A histidine on a strand of the target, a Rieske domain-containing protein from Ciona, lies between a second histidine and a tyrosine at a site bordered by acidic side chains. The binder is a helical minibinder of 66 residues. All structures and binding effects described here are computed predictions, and none has been measured.

Target sequence: MSQDHDRRLLDAGKKNLNQTQMKPKVWQFIGFKSIIETAMCQRVYASTCKKEDVALFFVRNKFYAINATCPHVGGPLDTIVDMEDLLRREVPHVICPWHHYVYNLETGIAEEGLKAEIYNVKVEEEKVYILHHAKLSLKPFETEI

Starting binder sequence: SQPEIIRPVYERLQRSLAGASPADQQEFQRAYEELQRAFRSGAISAHEVLRRLRRLKRRLERRERQ

That histidine is target H100, and both helix 1 and helix 3 of the binder reach it. Helix 1 also meets target H99, Y101 and E112, while helix 3 meets target V81, D82, D85, R89 and I95. Each step edits the template, the best design so far, and is judged against it. Edited positions always belong to the binder.

Step 1 changes R to Q at position 12 in helix 1, where the arginine hydrogen-bonds to the backbone of target H99 and H100 and rests against Y101 and E112. The predicted effect is strongly negative. The variant cannot be placed reliably on the target, probably because the shorter, neutral glutamine lacks the reach and hydrogen-bond donors of arginine.

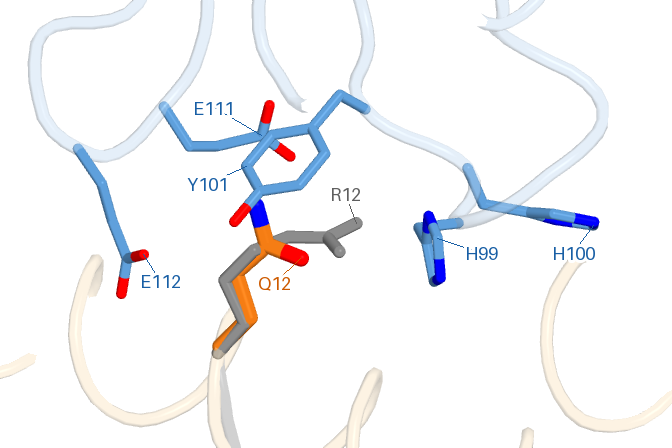
R to Q at position 12, laid onto the template's pose, with the old side chain in gray, the new one in orange and target H99, H100, Y101, E111 and E112 in blue. Throughout, dashed lines are the polar contacts of just the one model drawn; only those that persist from model to model count as bonds in the text.

Step 2 changes R to F at position 54 in helix 3. This arginine lies against target I95 and hydrogen-bonds to H100. Predicted affinity is much lower. The phenylalanine touches target V81, I95 and H100, but the binder shifts, gaining salt bridges to target D82 and E84 while its R12, L50 and R51 each lose packing. An aromatic ring seems a poor match for the original arrangement.

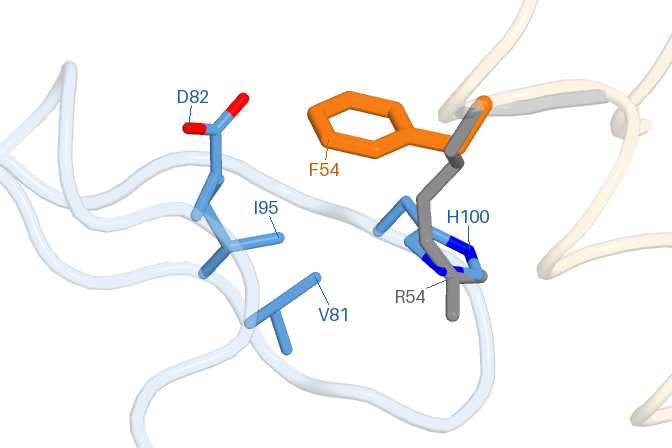
R to F at position 54, with the old binder laid onto the new pose, beside target V81, D82, I95 and H100.

Step 3 changes R to V at position 12, replacing the arginine that engages the backbone of target H99 and H100. The edit is predicted to be severely damaging, and no dependable binding mode emerges. Valine's side chain cannot donate hydrogen bonds, and together with glutamine it suggests that neither a small hydrophobic group nor polarity alone suffices here.

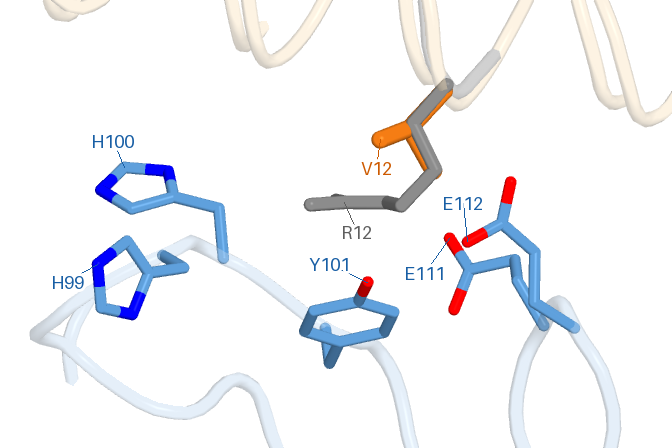
R to V at position 12, laid onto the template's pose, with target H99, H100, Y101, E111 and E112.

Step 4 changes P to A at position 3, near the start of helix 1, where the proline has no persistent contact with the target. The modelled interface improves, and this design becomes the template. Alanine makes no lasting contact either, but binder I5 now reaches target H100. Removing the rigid proline ring may let the first turn settle differently.

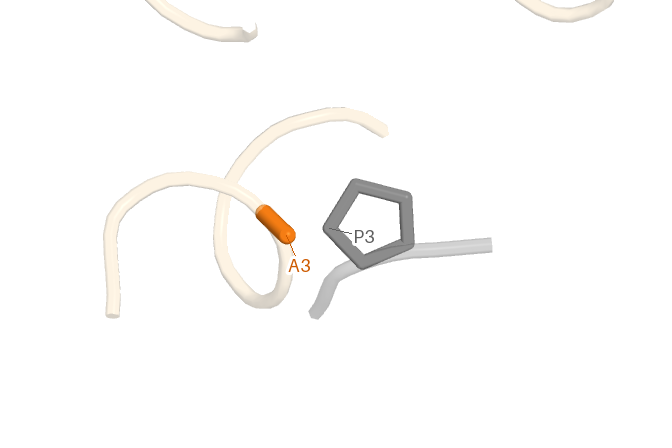
P to A at position 3, with no target residue near enough to be drawn.

Step 5 changes E to K at position 61, a helix 3 residue without a regular partner on the target. Predicted affinity is higher, and the edit is carried forward. The lysine also lacks a partner, so direct contacts do not explain the gain. Reversing the charge may suit the acidic target surface at longer range.

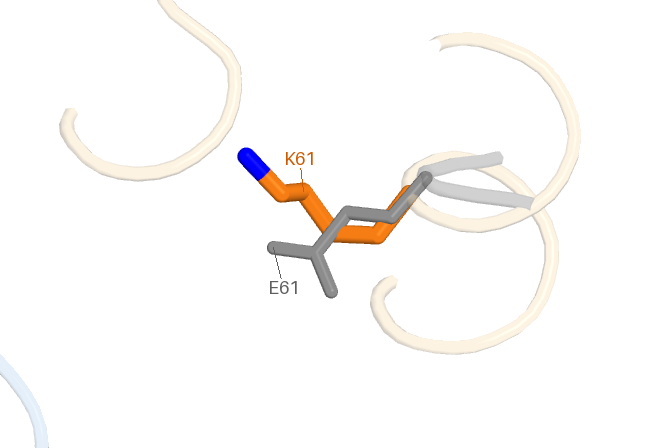
E to K at position 61, with no target residue within drawing distance.

Step 6 changes R to Y at position 54. In the present template, the arginine forms a salt bridge with target D82 besides contacting I95 and H100. The modelled interface deteriorates sharply, leaving the binder's placement uncertain. As with phenylalanine, lost charge and added ring bulk are plausible causes.

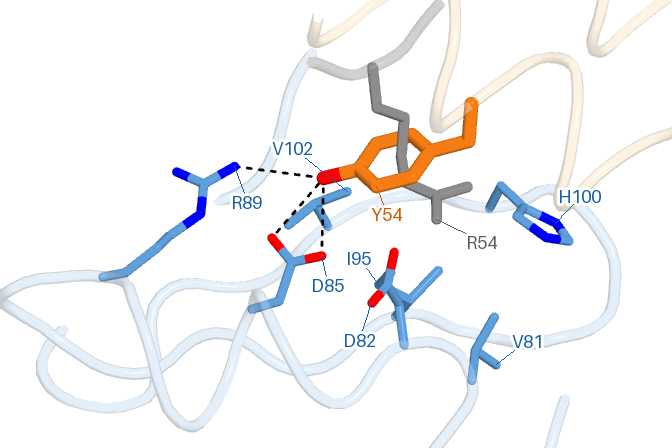
R to Y at position 54, among target V81, D82, D85, I95 and H100.

Step 7 combines V to A at position 49 with L to I at position 50, both in helix 3. The valine makes no sustained target contact, whereas the leucine leans on target H100. Predicted affinity is far lower. A49 stays off the target, I50 still touches H100, and binder R54 gains a salt bridge to target D85. However, binder Q2 loses the hydrogen bonds it makes in the template to target H100 and the P97 backbone. This step cannot separate the two edits.

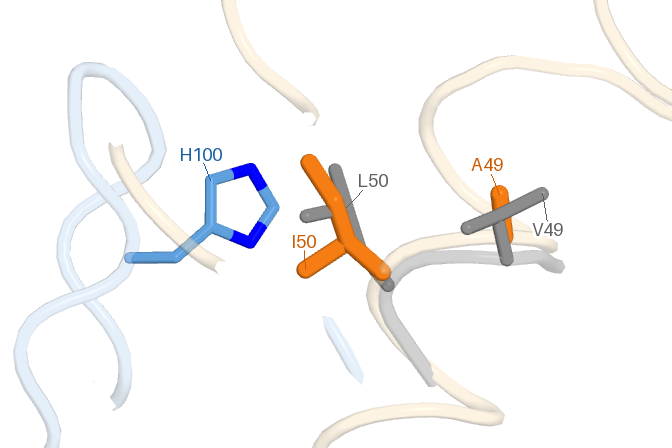
V to A at position 49 and L to I at position 50, with target H100.

Step 8 changes S to L at position 16 in helix 1, where the serine does not consistently touch the target. The predicted effect is negative. Leucine meets target E111, while binder I5 loses contact with target H100. A bulky hydrophobic group probably gains little beside a carboxylate and may displace the helix.

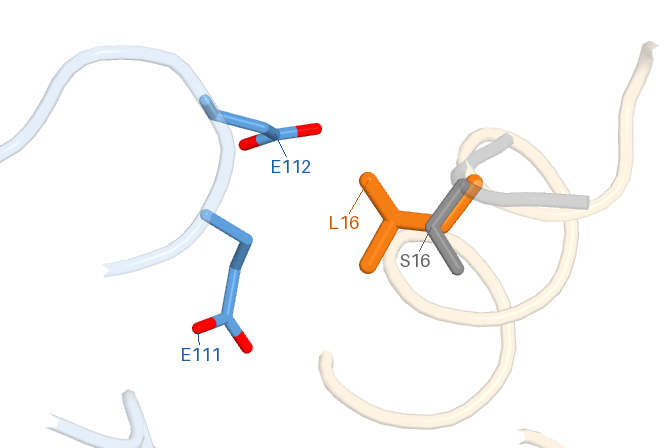
S to L at position 16, near target E111 and E112.

Step 9 pairs Q to R at position 29, a helix 2 residue outside the interface, with L to I at position 50, which rests on target H100. The pair is predicted to be highly damaging. R29 finds no partner and I50 keeps the histidine contact, but binder Q2 loses its hydrogen bonds and I5 leaves target H100. The resemblance to step 7 points tentatively to their shared edit.

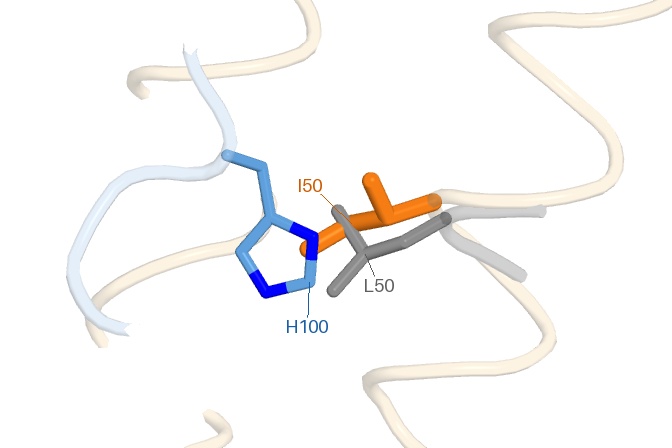
L to I at position 50, beside target H100.

Step 10 changes L to I at position 50 alone, again replacing the leucine against target H100. Predicted affinity is much lower. Isoleucine retains that contact and binder R54 gains target D85, but binder Q2 loses its bond to the target P97 backbone, and I5 and R51 lose packing against target H99 and D82, respectively. In this template, branching closer to the backbone appears to disturb the surrounding fit.

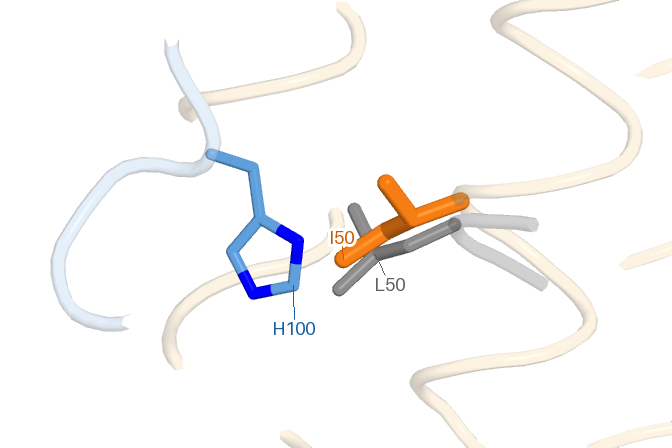
L to I at position 50, shown with target H100.

Step 11 changes R to M at position 54, removing the arginine that contacts target D82, I95 and H100. The predicted effect is strongly negative, with no credible docked arrangement. Methionine is long and flexible but uncharged, which suggests that an unbranched hydrophobic chain is not enough.

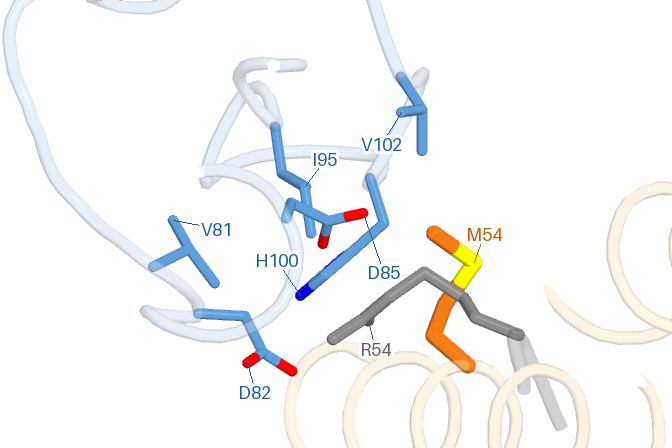
R to M at position 54, among target V81, D82, D85, I95 and H100.

Step 12 changes R to Y at position 15 in helix 1, where the arginine forms a salt bridge with target E112. The modelled interface deteriorates. Tyrosine establishes no lasting contact, so loss of the charge pair is the likely cause.

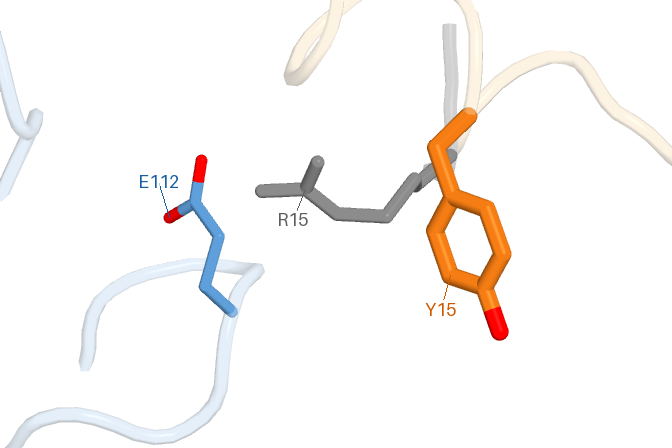
R to Y at position 15, near target E112.

Step 13 changes R to K at position 54, keeping a positive charge where arginine meets target D82, I95 and H100. The edit is predicted to be very damaging. Lysine pairs with target D82 and D85 and still touches I95, but makes no hydrogen bond to H100. Binder Q2 also loses its hydrogen bonds, and I5 leaves target H99. Charge alone seems insufficient, and the shape of the guanidinium group may help seat both helices.

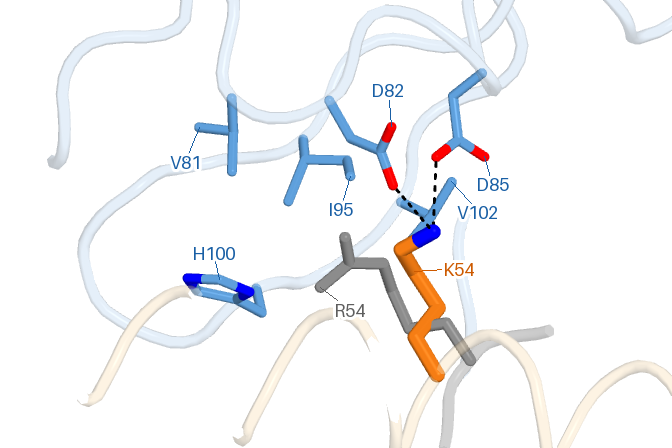
R to K at position 54, among target V81, D82, D85, I95 and H100.

Step 14 changes R to H at position 58 in helix 3. The arginine forms a salt bridge with target D85 and lies against target R89 despite their like charges. Predicted affinity is far lower. Histidine only grazes R89, binder Q2 loses its hydrogen bonds, and binder I5 parts from target H100. The shorter, largely neutral ring probably cannot anchor the helix at D85.

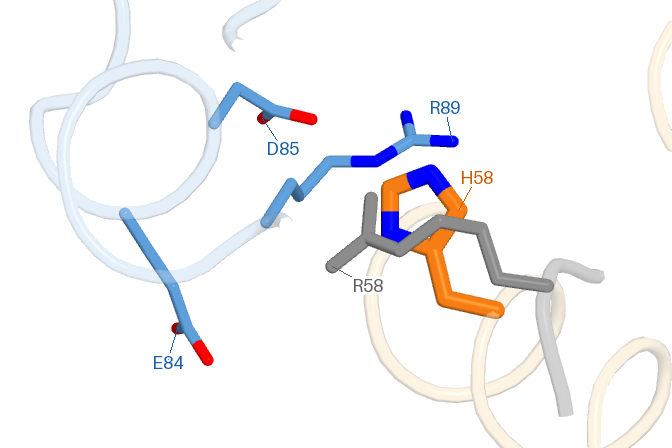
R to H at position 58, with target E84, D85 and R89.

Step 15 combines I to V at position 5 in helix 1 with L to I at position 50. The old isoleucine touches target H99 and H100, and the leucine touches H100. The combination is predicted to be advantageous, and both edits enter the template. V5 contacts only H99, while I50 contacts H100. Binder Q2 gains a hydrogen bond to the backbone of target W98, and binder R54 exchanges its H100 hydrogen bond for a salt bridge with target D85. Only the valine distinguishes this design from that of step 10, so the smaller side chain may make room for I50 around the histidine. Its effect without I50 is untested.

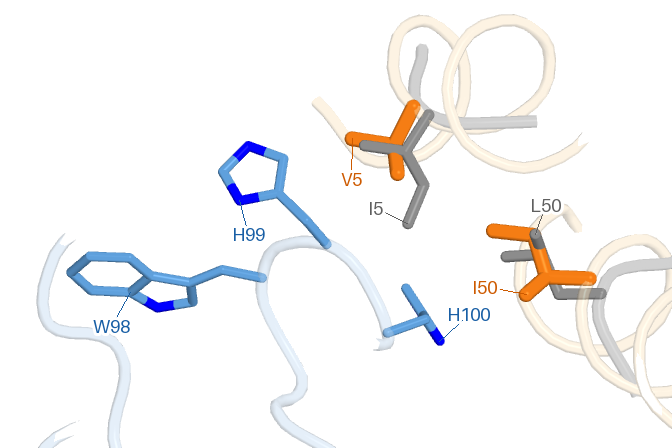
I to V at position 5 and L to I at position 50, with target W98, H99 and H100.

Step 16 changes R to D at position 58, reversing the charge that pairs with target D85 and sits close to target R89. The modelled interface deteriorates greatly. Aspartate forms a salt bridge with R89, but target D85 loses its pairing with both positions 54 and 58, and binder R55 no longer rests against target E84. Complementing the acidic patch appears to matter more than relieving one repulsion.

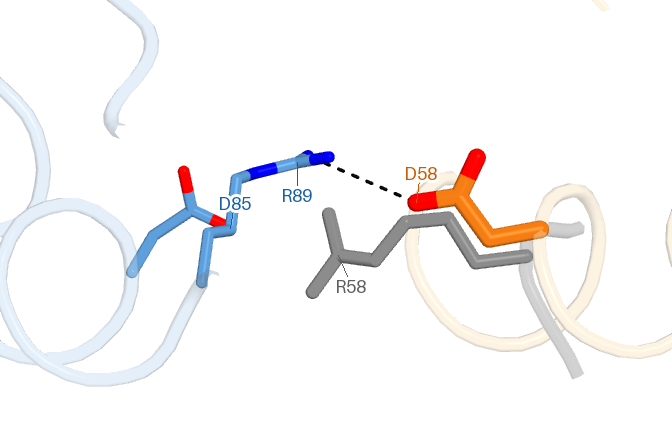
R to D at position 58, beside target D85 and R89.

Step 17 changes S to L at position 16 on the updated template, where the serine still has no stable target contact. The predicted effect is strongly negative, and this time no reliable placement is found. Contacts cannot explain the larger penalty, although both leucine variants suggest that hydrophobic bulk is unwelcome here.

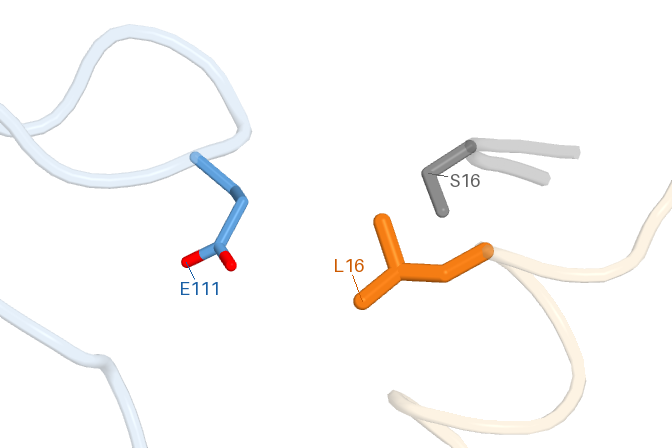
S to L at position 16, near target E111.

The best design is that of step 15, carrying P to A at position 3, I to V at position 5, L to I at position 50 and E to K at position 61. Its interface is modelled with confidence, and its predicted affinity is much higher than that of the start.

Final binder sequence: SQAEVIRPVYERLQRSLAGASPADQQEFQRAYEELQRAFRSGAISAHEVIRRLRRLKRRLKRRERQ

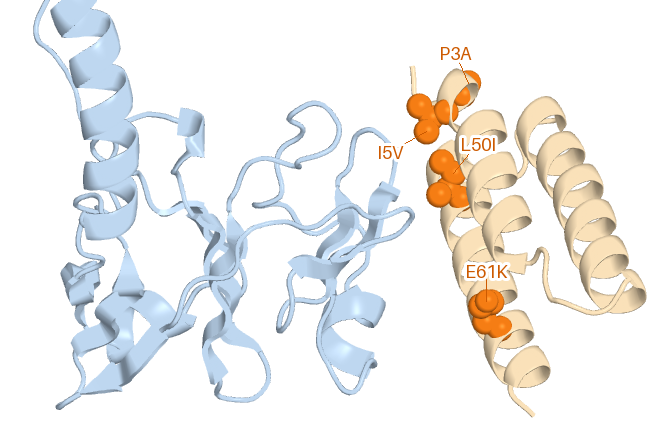
The whole final complex, with the target in pale blue, the binder in pale orange and side chains that differ from the start as orange spheres.

For this target, the predictions favor a binder that fits closely around H99 and H100 and offers arginines to the surrounding acids. On helix 1, R12 bonds to the backbone of both histidines and pairs with target E111, R15 pairs with target E112, and Q2 hydrogen-bonds to target H100 and the backbone of P97 and W98. On helix 3, R54, R55 and R58 engage the patch of target D82, E84 and D85. Binder positions 5 and 50 call for aliphatic side chains chosen together, with I50 favored alongside V5 but not I5. Away from direct contact, alanine is preferred at position 3 and lysine at 61. The predictions disfavor leucine at 16, tyrosine at 15 and, most strongly, every tested replacement of arginine at 12, 54 or 58, including lysine at 54.